# Shaping a minibinder for a bacterial DUF3795 protein

The target is a DUF3795 domain-containing protein from bacteria.

Target sequence: MCKNCDDIDTAFKNAQENPHKSFMPIYELLLSKIENEQLKIYAGDCKFKDMLKIIDEELHFTVCFYLQCPACGIFYFFGVCIRGAPVYKKLENITKKEIENMIWGKEGTFFKTDYC

Starting binder: MRALRILLKYMLEFGLFSRRDAKEIYRRAEKLVKKGLVPEEVFEEALERIDEAKAKAKKPSNYEPDLFFALKKIVEVIDRAEAAQ

In silico complex, binder last:
Amino acid sequence: MCKNCDDIDTAFKNAQENPHKSFMPIYELLLSKIENEQLKIYAGDCKFKDMLKIIDEELHFTVCFYLQCPACGIFYFFGVCIRGAPVYKKLENITKKEIENMIWGKEGTFFKTDYC
Amino acid sequence: MRALRILLKYMLEFGLFSRRDAKEIYRRAEKLVKKGLVPEEVFEEALERIDEAKAKAKKPSNYEPDLFFALKKIVEVIDRAEAAQ
Repeated sequence: MCKNCDDIDTAFKNAQENPHKSFMPIYELLLSKIENEQLKIYAGDCKFKDMLKIIDEELHFTVCFYLQCPACGIFYFFGVCIRGAPVYKKLENITKKEIENMIWGKEGTFFKTDYC
Repeated sequence: MRALRILLKYMLEFGLFSRRDAKEIYRRAEKLVKKGLVPEEVFEEALERIDEAKAKAKKPSNYEPDLFFALKKIVEVIDRAEAAQ
């Protein structure tokens, strides 16, 4: 079990079992790890800090991130919709190519550069 | 528009949004398709990707990110087409 991200795996599993609970504990865990360089944004809609404003102000219907552990390389998906259940998923055995194929053009939904 | 209706049904089953949101997305998409501003192929491609993911999945949770991304793409296409009017 990777010491750098095993708590993310556990937290995602618990959150998946309770999908009606707030995503805030997960958000705070992920933000802390991103700020400490223990987790990186591989692809995302905005700066992680800006997600709450986007959701609270309903600026976009969805906000999501593909996150990657820099130690073991495992990807995680974290996505939130307005008035819907959050999505928490550890992405085992997924490749960068598969992620890029899932991102059907990034205009207006993902940063192409420096703000991930 | 059959593909979009099926996609929205799957997304509702996962609780990604409310029935009211689904109805509004459908209405907006239908209007744009009739105007020729959004090709139906976008919805058909998304459905094909989802059906492939479902066929491989042992659990519904295995394709939930695929559904989320399909929703994101659909909303992006609608938003962009409406902004271009």

Every structure and binding outcome here is a computed prediction, with no affinity measurement behind it.

## The edges of the target's sheet

Step 1: what does L16A+I25Q+E64D do to the starting binder?

Result: The variant is a poorer predicted binder, so the start remains the incumbent, the design that the next changes build on. Originally, binder loop residue L16 grazes target C81, G84, A85 and V87, while E64 in binder helix 4 rests on target V87. I25 in binder helix 2 has no lasting partner. The variant cannot be placed reliably on the target, so there are no new contacts to explain the drop.

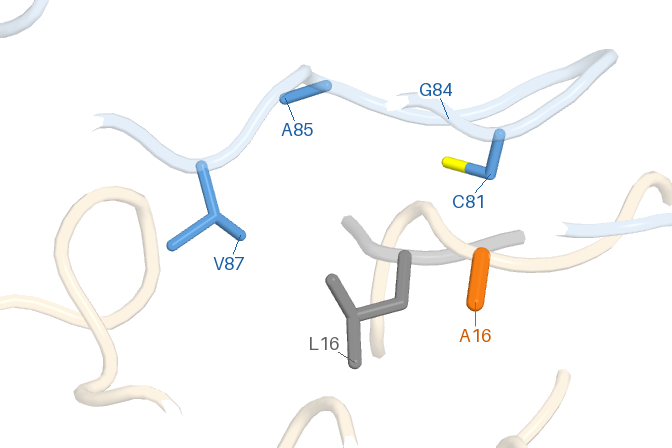
Binder change L16A near target C81, G84, A85 and V87, with the old side chain gray, the new one orange and target residues blue. These views use one predicted model apiece and draw its polar contacts as dashes; the text goes by what most predictions agree on, which may be fewer bonds.

Step 2: how does D21Y+N62D+F69L fare?

Result: It is predicted to bind far more tightly and becomes the incumbent. In binder helix 4, N62D turns a hydrogen bond with target K89 into a salt bridge. Binder L69 keeps the phenylalanine's contacts with target M102 and I103, trading C64, Y66 and F110 for F77. In binder helix 2, Y21 still leans on target F61 but gives up the salt bridge to R83. The new charge pair and a better-fitting leucine may outweigh that loss, though their shares cannot be separated.

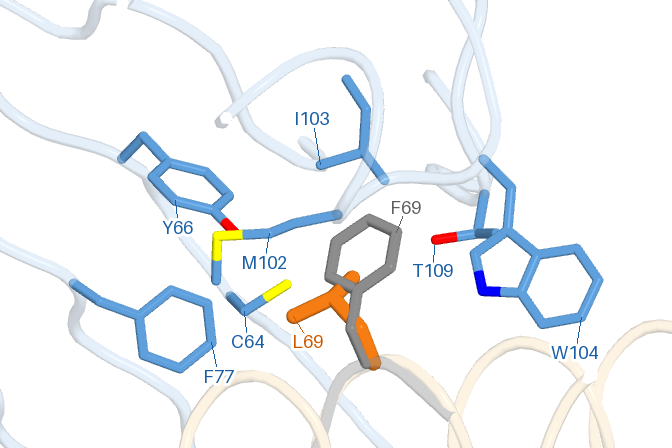
Binder change F69L among target C64, Y66, F77, M102 and I103.

Step 3: what follows from R2K+Y21D+E64A?

Result: The predicted effect is positive, and all three changes carry forward. Binder D21 regains its salt bridge with target R83 while staying against F61, a plausible source of the gain. Binder A64 touches target V87 as the glutamate did, without bringing a charge to that nonpolar side chain. Position 2, in binder helix 1, has no lasting contact either way.

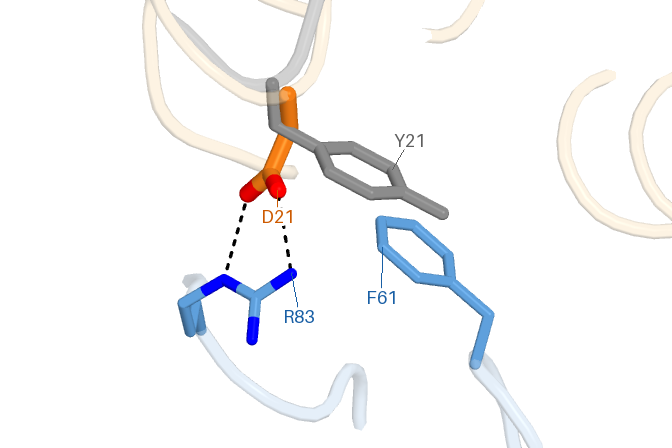
Binder change Y21D beside target F61 and R83.

Step 4: where does K59D+P65D+L71F land?

Result: It ranks about level with the incumbent, which stays. Binder D65 forms a salt bridge with target K89 and keeps F77, but loses the proline's contact with V87. Binder F71 meets target F61 and T62 just as leucine does, and binder loop position 59 stops grazing K89. Some packing on target F61 and W104 disappears elsewhere, so gains and losses may cancel.

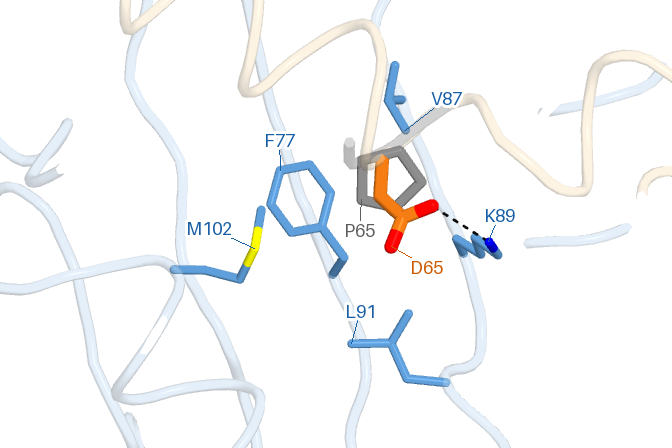
Binder change P65D near target F77, V87 and K89.

## The middle of the sheet

Step 5: what is the effect of V42W+D66E+F68W?

Result: This design is predicted to bind far more weakly. Binder F68 lies across the target's strands, touching T62, V63, C64, F77, G79, V80, C81 and V87. Tryptophan keeps all but C81, while binder W42 and E66 lose their predecessors' faint contacts with target W104 and M102, respectively. Binder E45 and A46, in helix 3, also leave W104, suggesting that the added bulk shifts how the binder sits.

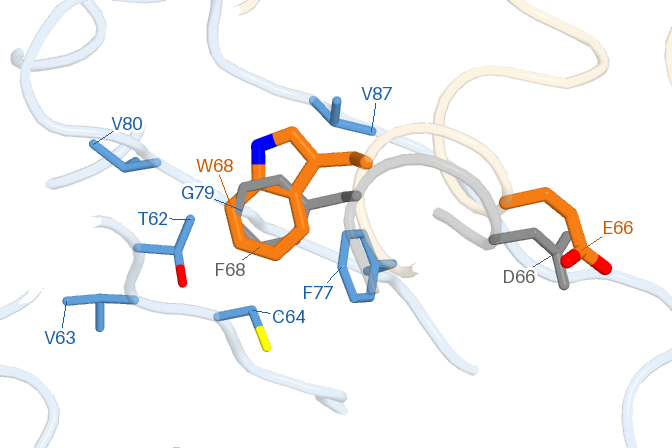
Binder changes F68W+D66E with target T62, C64, F77, G79 and V87.

Step 6: how does D21K+F68M+L69V compare?

Result: It ranks worse than the incumbent. Binder K21 cannot pair with the equally positive target R83. Binder M68 no longer reaches target T62 or V63, and the shorter V69 exchanges target Y66 and I103 for F110. Binder helix 3 also loses its packing on target W104. New contacts from binder F14 and L16 apparently do not compensate.

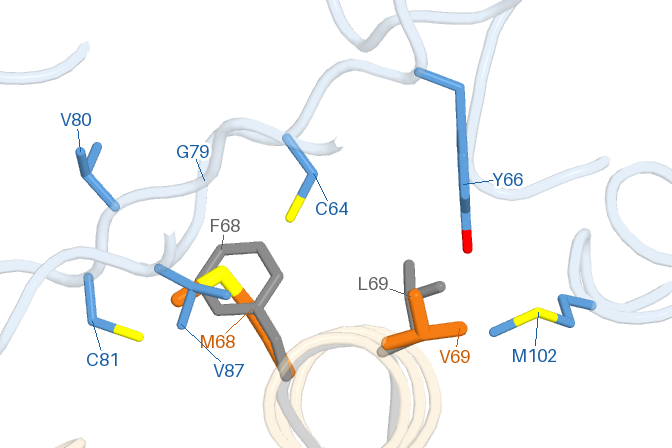
Binder changes F68M+L69V with target C64, Y66, G79, V87 and M102.

Step 7: what happens with D62L+F68Y+K73N?

Result: The combination is expected to hurt badly. It removes the binder charge that pairs with target K89, adds a hydroxyl to the ring lying on the sheet, and shortens a side chain resting on target W104. Burying that hydroxyl could be costly, but the variant has no trustworthy modelled position against which to check the idea.

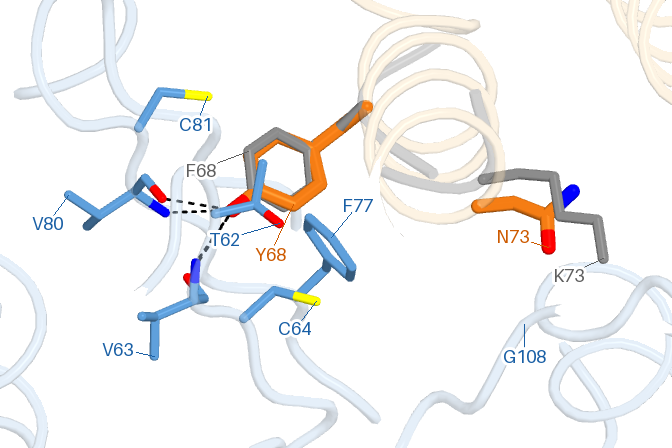
Binder changes F68Y+K73N with target T62, C64, F77, C81 and G108.

## Around target D45 and the W104 loop

Step 8: what does K72N+K73Y+E76S bring?

Result: The variant is a far poorer predicted binder. Binder K72 uses its whole length: the tip forms a salt bridge with target D45 and hydrogen bonds with T62, while the chain lies against C64, T109 and F110. Asparagine hydrogen bonds to D45 and T62 but lacks the charge and the packing, which may explain the fall. It comes even though binder Y73 lies on target W104, G108 and T109, and binder S76 hydrogen bonds to target H60.

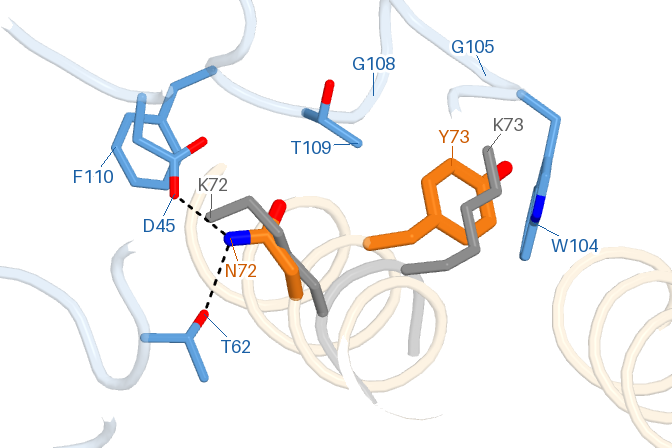
Binder changes K72N+K73Y near target D45, T62, W104, T109 and F110.

Step 9: how does D21E+A46V+K72S turn out?

Result: It ranks far worse. Binder E21 preserves the contacts with target F61 and R83, and binder V46 still meets target W104. Binder S72, however, only brushes target T62, G108 and T109, with no salt bridge to D45. Losing the long, charged lysine is the likeliest cause, as in step 8.

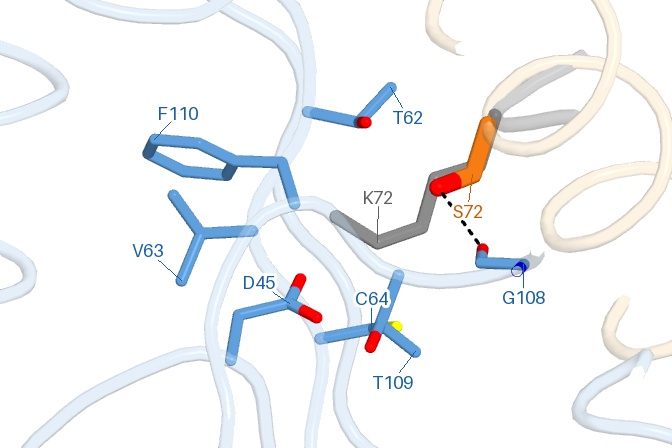
Binder change K72S near target D45, T62, C64, T109 and F110.

Step 10: what about F14Q+E45R?

Result: The predicted effect is negative. Binder E45 rests against target W104, whereas arginine there finds no stable partner. In binder helix 1, F14Q swaps a glancing contact with target V87 for one with A85. Reduced cover on W104 may matter, despite a new hydrogen bond from binder S61 to target K89.

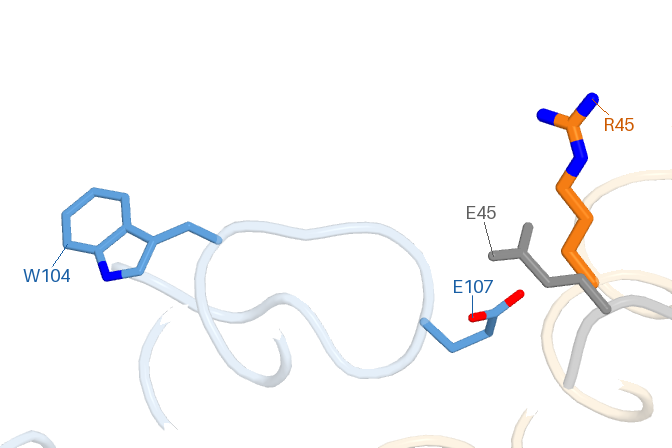
Binder change E45R beside target W104 and E107.

## Along binder helix 4

Step 11: where does I25V+P65G+L71F rank?

Result: Predicted binding is much weaker. Binder P65 nestles against target F77, V87 and K89, while glycine, with no side chain, merely skims V87. Binder positions 25 and 71 keep their partners. Since L71F also appears in the level-ranked step 4, suspicion falls on glycine, which removes packing and may loosen the helix.

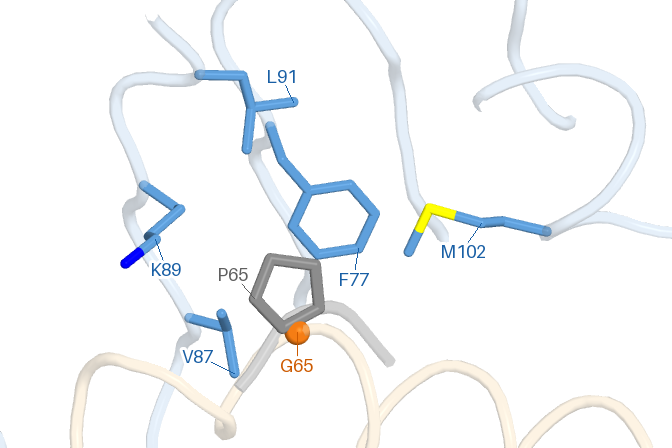
Binder change P65G near target F77, V87 and K89.

Step 12: what comes of D21A+K73F?

Result: This pair is expected to hurt. Binder A21 loses both target F61 and the salt bridge to R83. Binder F73 sits on target W104, as the lysine already does, so the ring adds no new partner. The losses at position 21 offer the simplest explanation, though some packing on target C81, V87 and W104 also slips elsewhere.

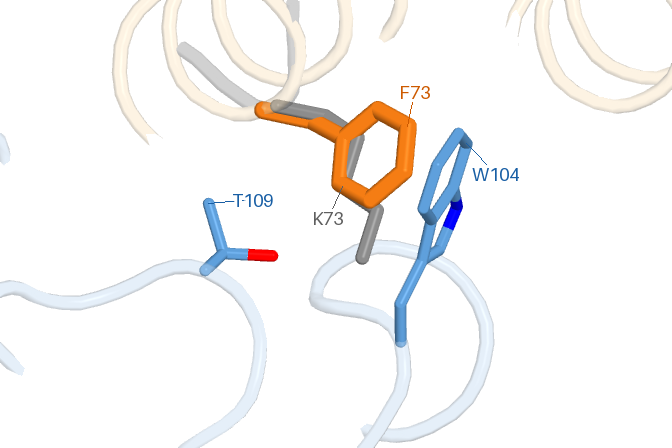
Binder change K73F beside target W104 and T109.

Step 13: how does D21R+R49K+F68M perform?

Result: It is a much poorer predicted binder. Binder R21 keeps target F61 but sets a positive charge close to R83. Binder R49 hydrogen bonds to the backbone of target N101 and leans on W104, whereas lysine only grazes N101. Binder M68 again misses target T62 and V63. Each change could plausibly contribute.

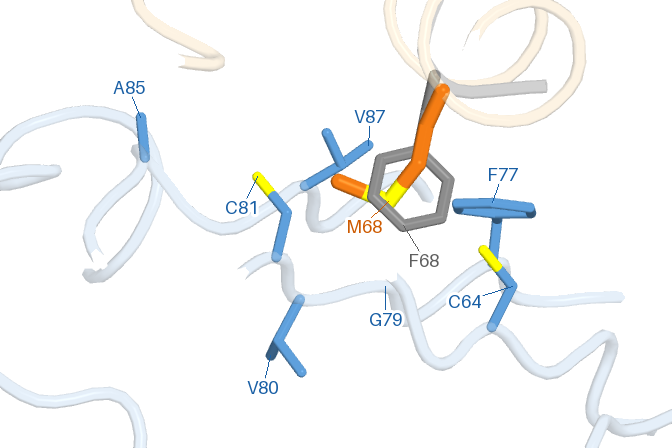
Binder change F68M among target C64, F77, G79, V80, C81 and V87.

Step 14: what does D62T+F68L+L69F do?

Result: The design ranks far worse. Binder T62, being neutral, gives up the salt bridge with target K89. Binder L68 loses target V63, V80 and C81, and binder F69 retains only target I103. Positions 68 and 69 have simply exchanged side chains, so their thinner packing suggests that shape matters here as well as hydrophobicity.

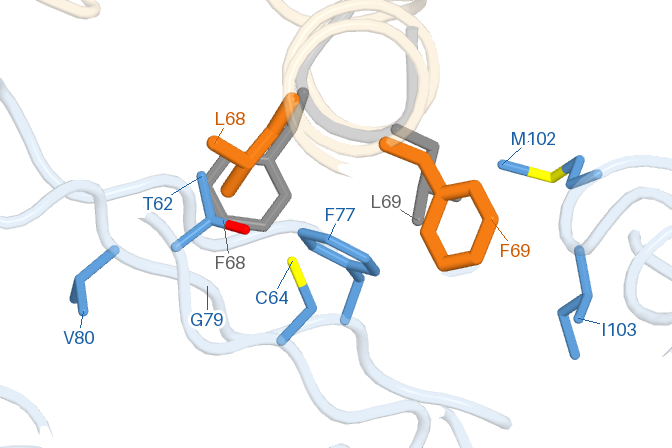
Binder changes F68L+L69F with target C64, F77, V80, M102 and I103.

## The binder's loop and the neighbouring sheet

Step 15: what is the outcome of L16I+E45K+L69V?

Result: The predicted effect is strongly negative. The incumbent's L69 reaches target Y66, F77, M102 and I103, but valine touches only F77. Binder K45 loses target W104, much as arginine does in step 10, while binder I16 stays in light contact like the leucine. Together with step 6, this suggests that valine is too short for position 69.

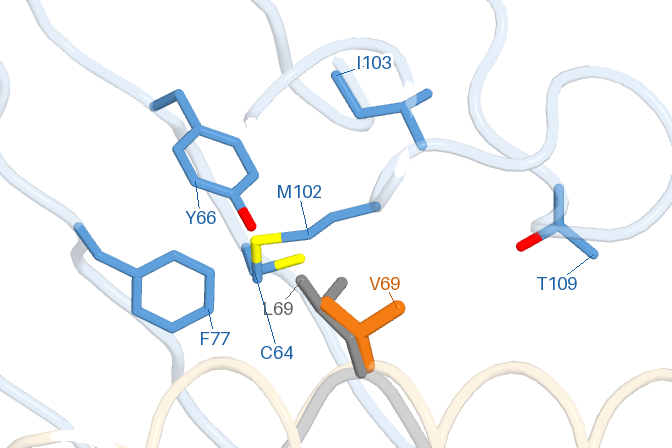
Binder change L69V among target Y66, F77, M102 and I103.

Step 16: how does F17S+S18T compare?

Result: It is predicted to bind more tightly and replaces the incumbent from step 3. In the binder's loop, T18 settles against target R83, which serine only brushes, perhaps thanks to threonine's extra methyl group. Binder S17 gives up the phenylalanine's packing on target F61, keeping just light contact with F61 and G84. Binder K72 also gains packing on target T62. Neither change is tried alone, so the credit belongs to the pair.

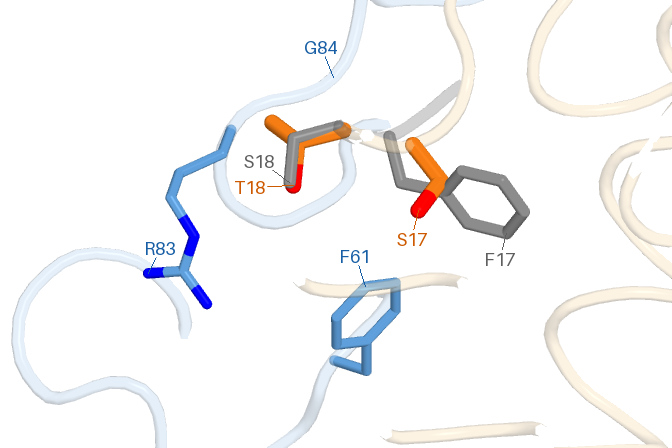
Binder changes F17S+S18T beside target F61, R83 and G84.

Step 17: what happens with F68Y+K72Y+K73I?

Result: The variant is predicted to bind far more weakly, and the incumbent stays. The changes replace the binder's central ring on the sheet, its lysine paired with target D45, and its lysine lying on target W104 and T109. No dependable bound arrangement emerges, so disruption of those contacts remains an inference.

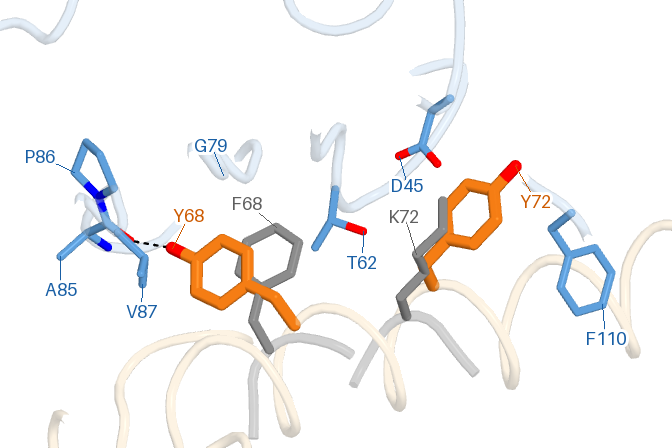
Binder changes F68Y+K72Y with target D45, T62, G79, V87 and F110.

## The whole interface

The best design comes from step 16 and is a far better predicted binder than the start, from which it differs by R2K+F17S+S18T+N62D+E64A+F69L.

Final binder: MKALRILLKYMLEFGLSTRRDAKEIYRRAEKLVKKGLVPEEVFEEALERIDEAKAKAKKPSDYAPDLFLALKKIVEVIDRAEAAQ

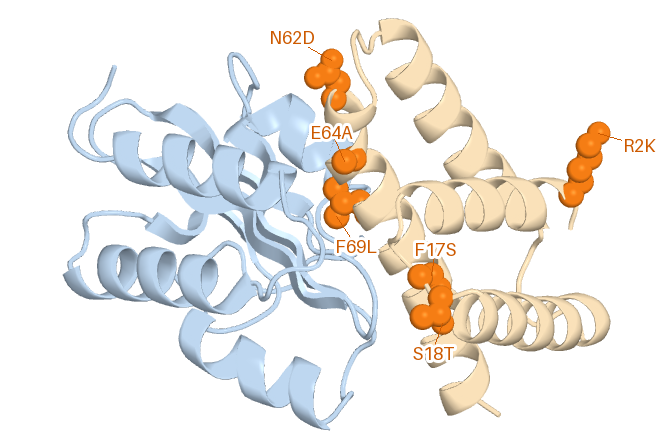
The whole final complex, with the target pale blue, the binder pale orange and side chains that differ from the start as orange spheres.

What does this target want? Because the changes come in groups, preferences at single positions are inferred. The predictions favor a closely fitted nonpolar face on binder helix 4: proline at 65 against target F77, V87 and K89, phenylalanine at 68 across the sheet, and leucine at 69 toward target M102 and I103.

Around that face, they favor complementary charges, with binder D62 opposite target K89, binder D21 opposite target R83, and the long binder K72 reaching target D45. At the rim, the favored design keeps binder E45, A46, R49 and K73 against target W104 and binder L71 and V75 against target F61. Its loop combines a small S17 with T18 on target R83, and binder G15 forms a backbone hydrogen bond with target A85.

The predictions disfavor designs that replace binder F68 or K72, put glycine at 65 or valine at 69, or place a positive charge at 21 or 45.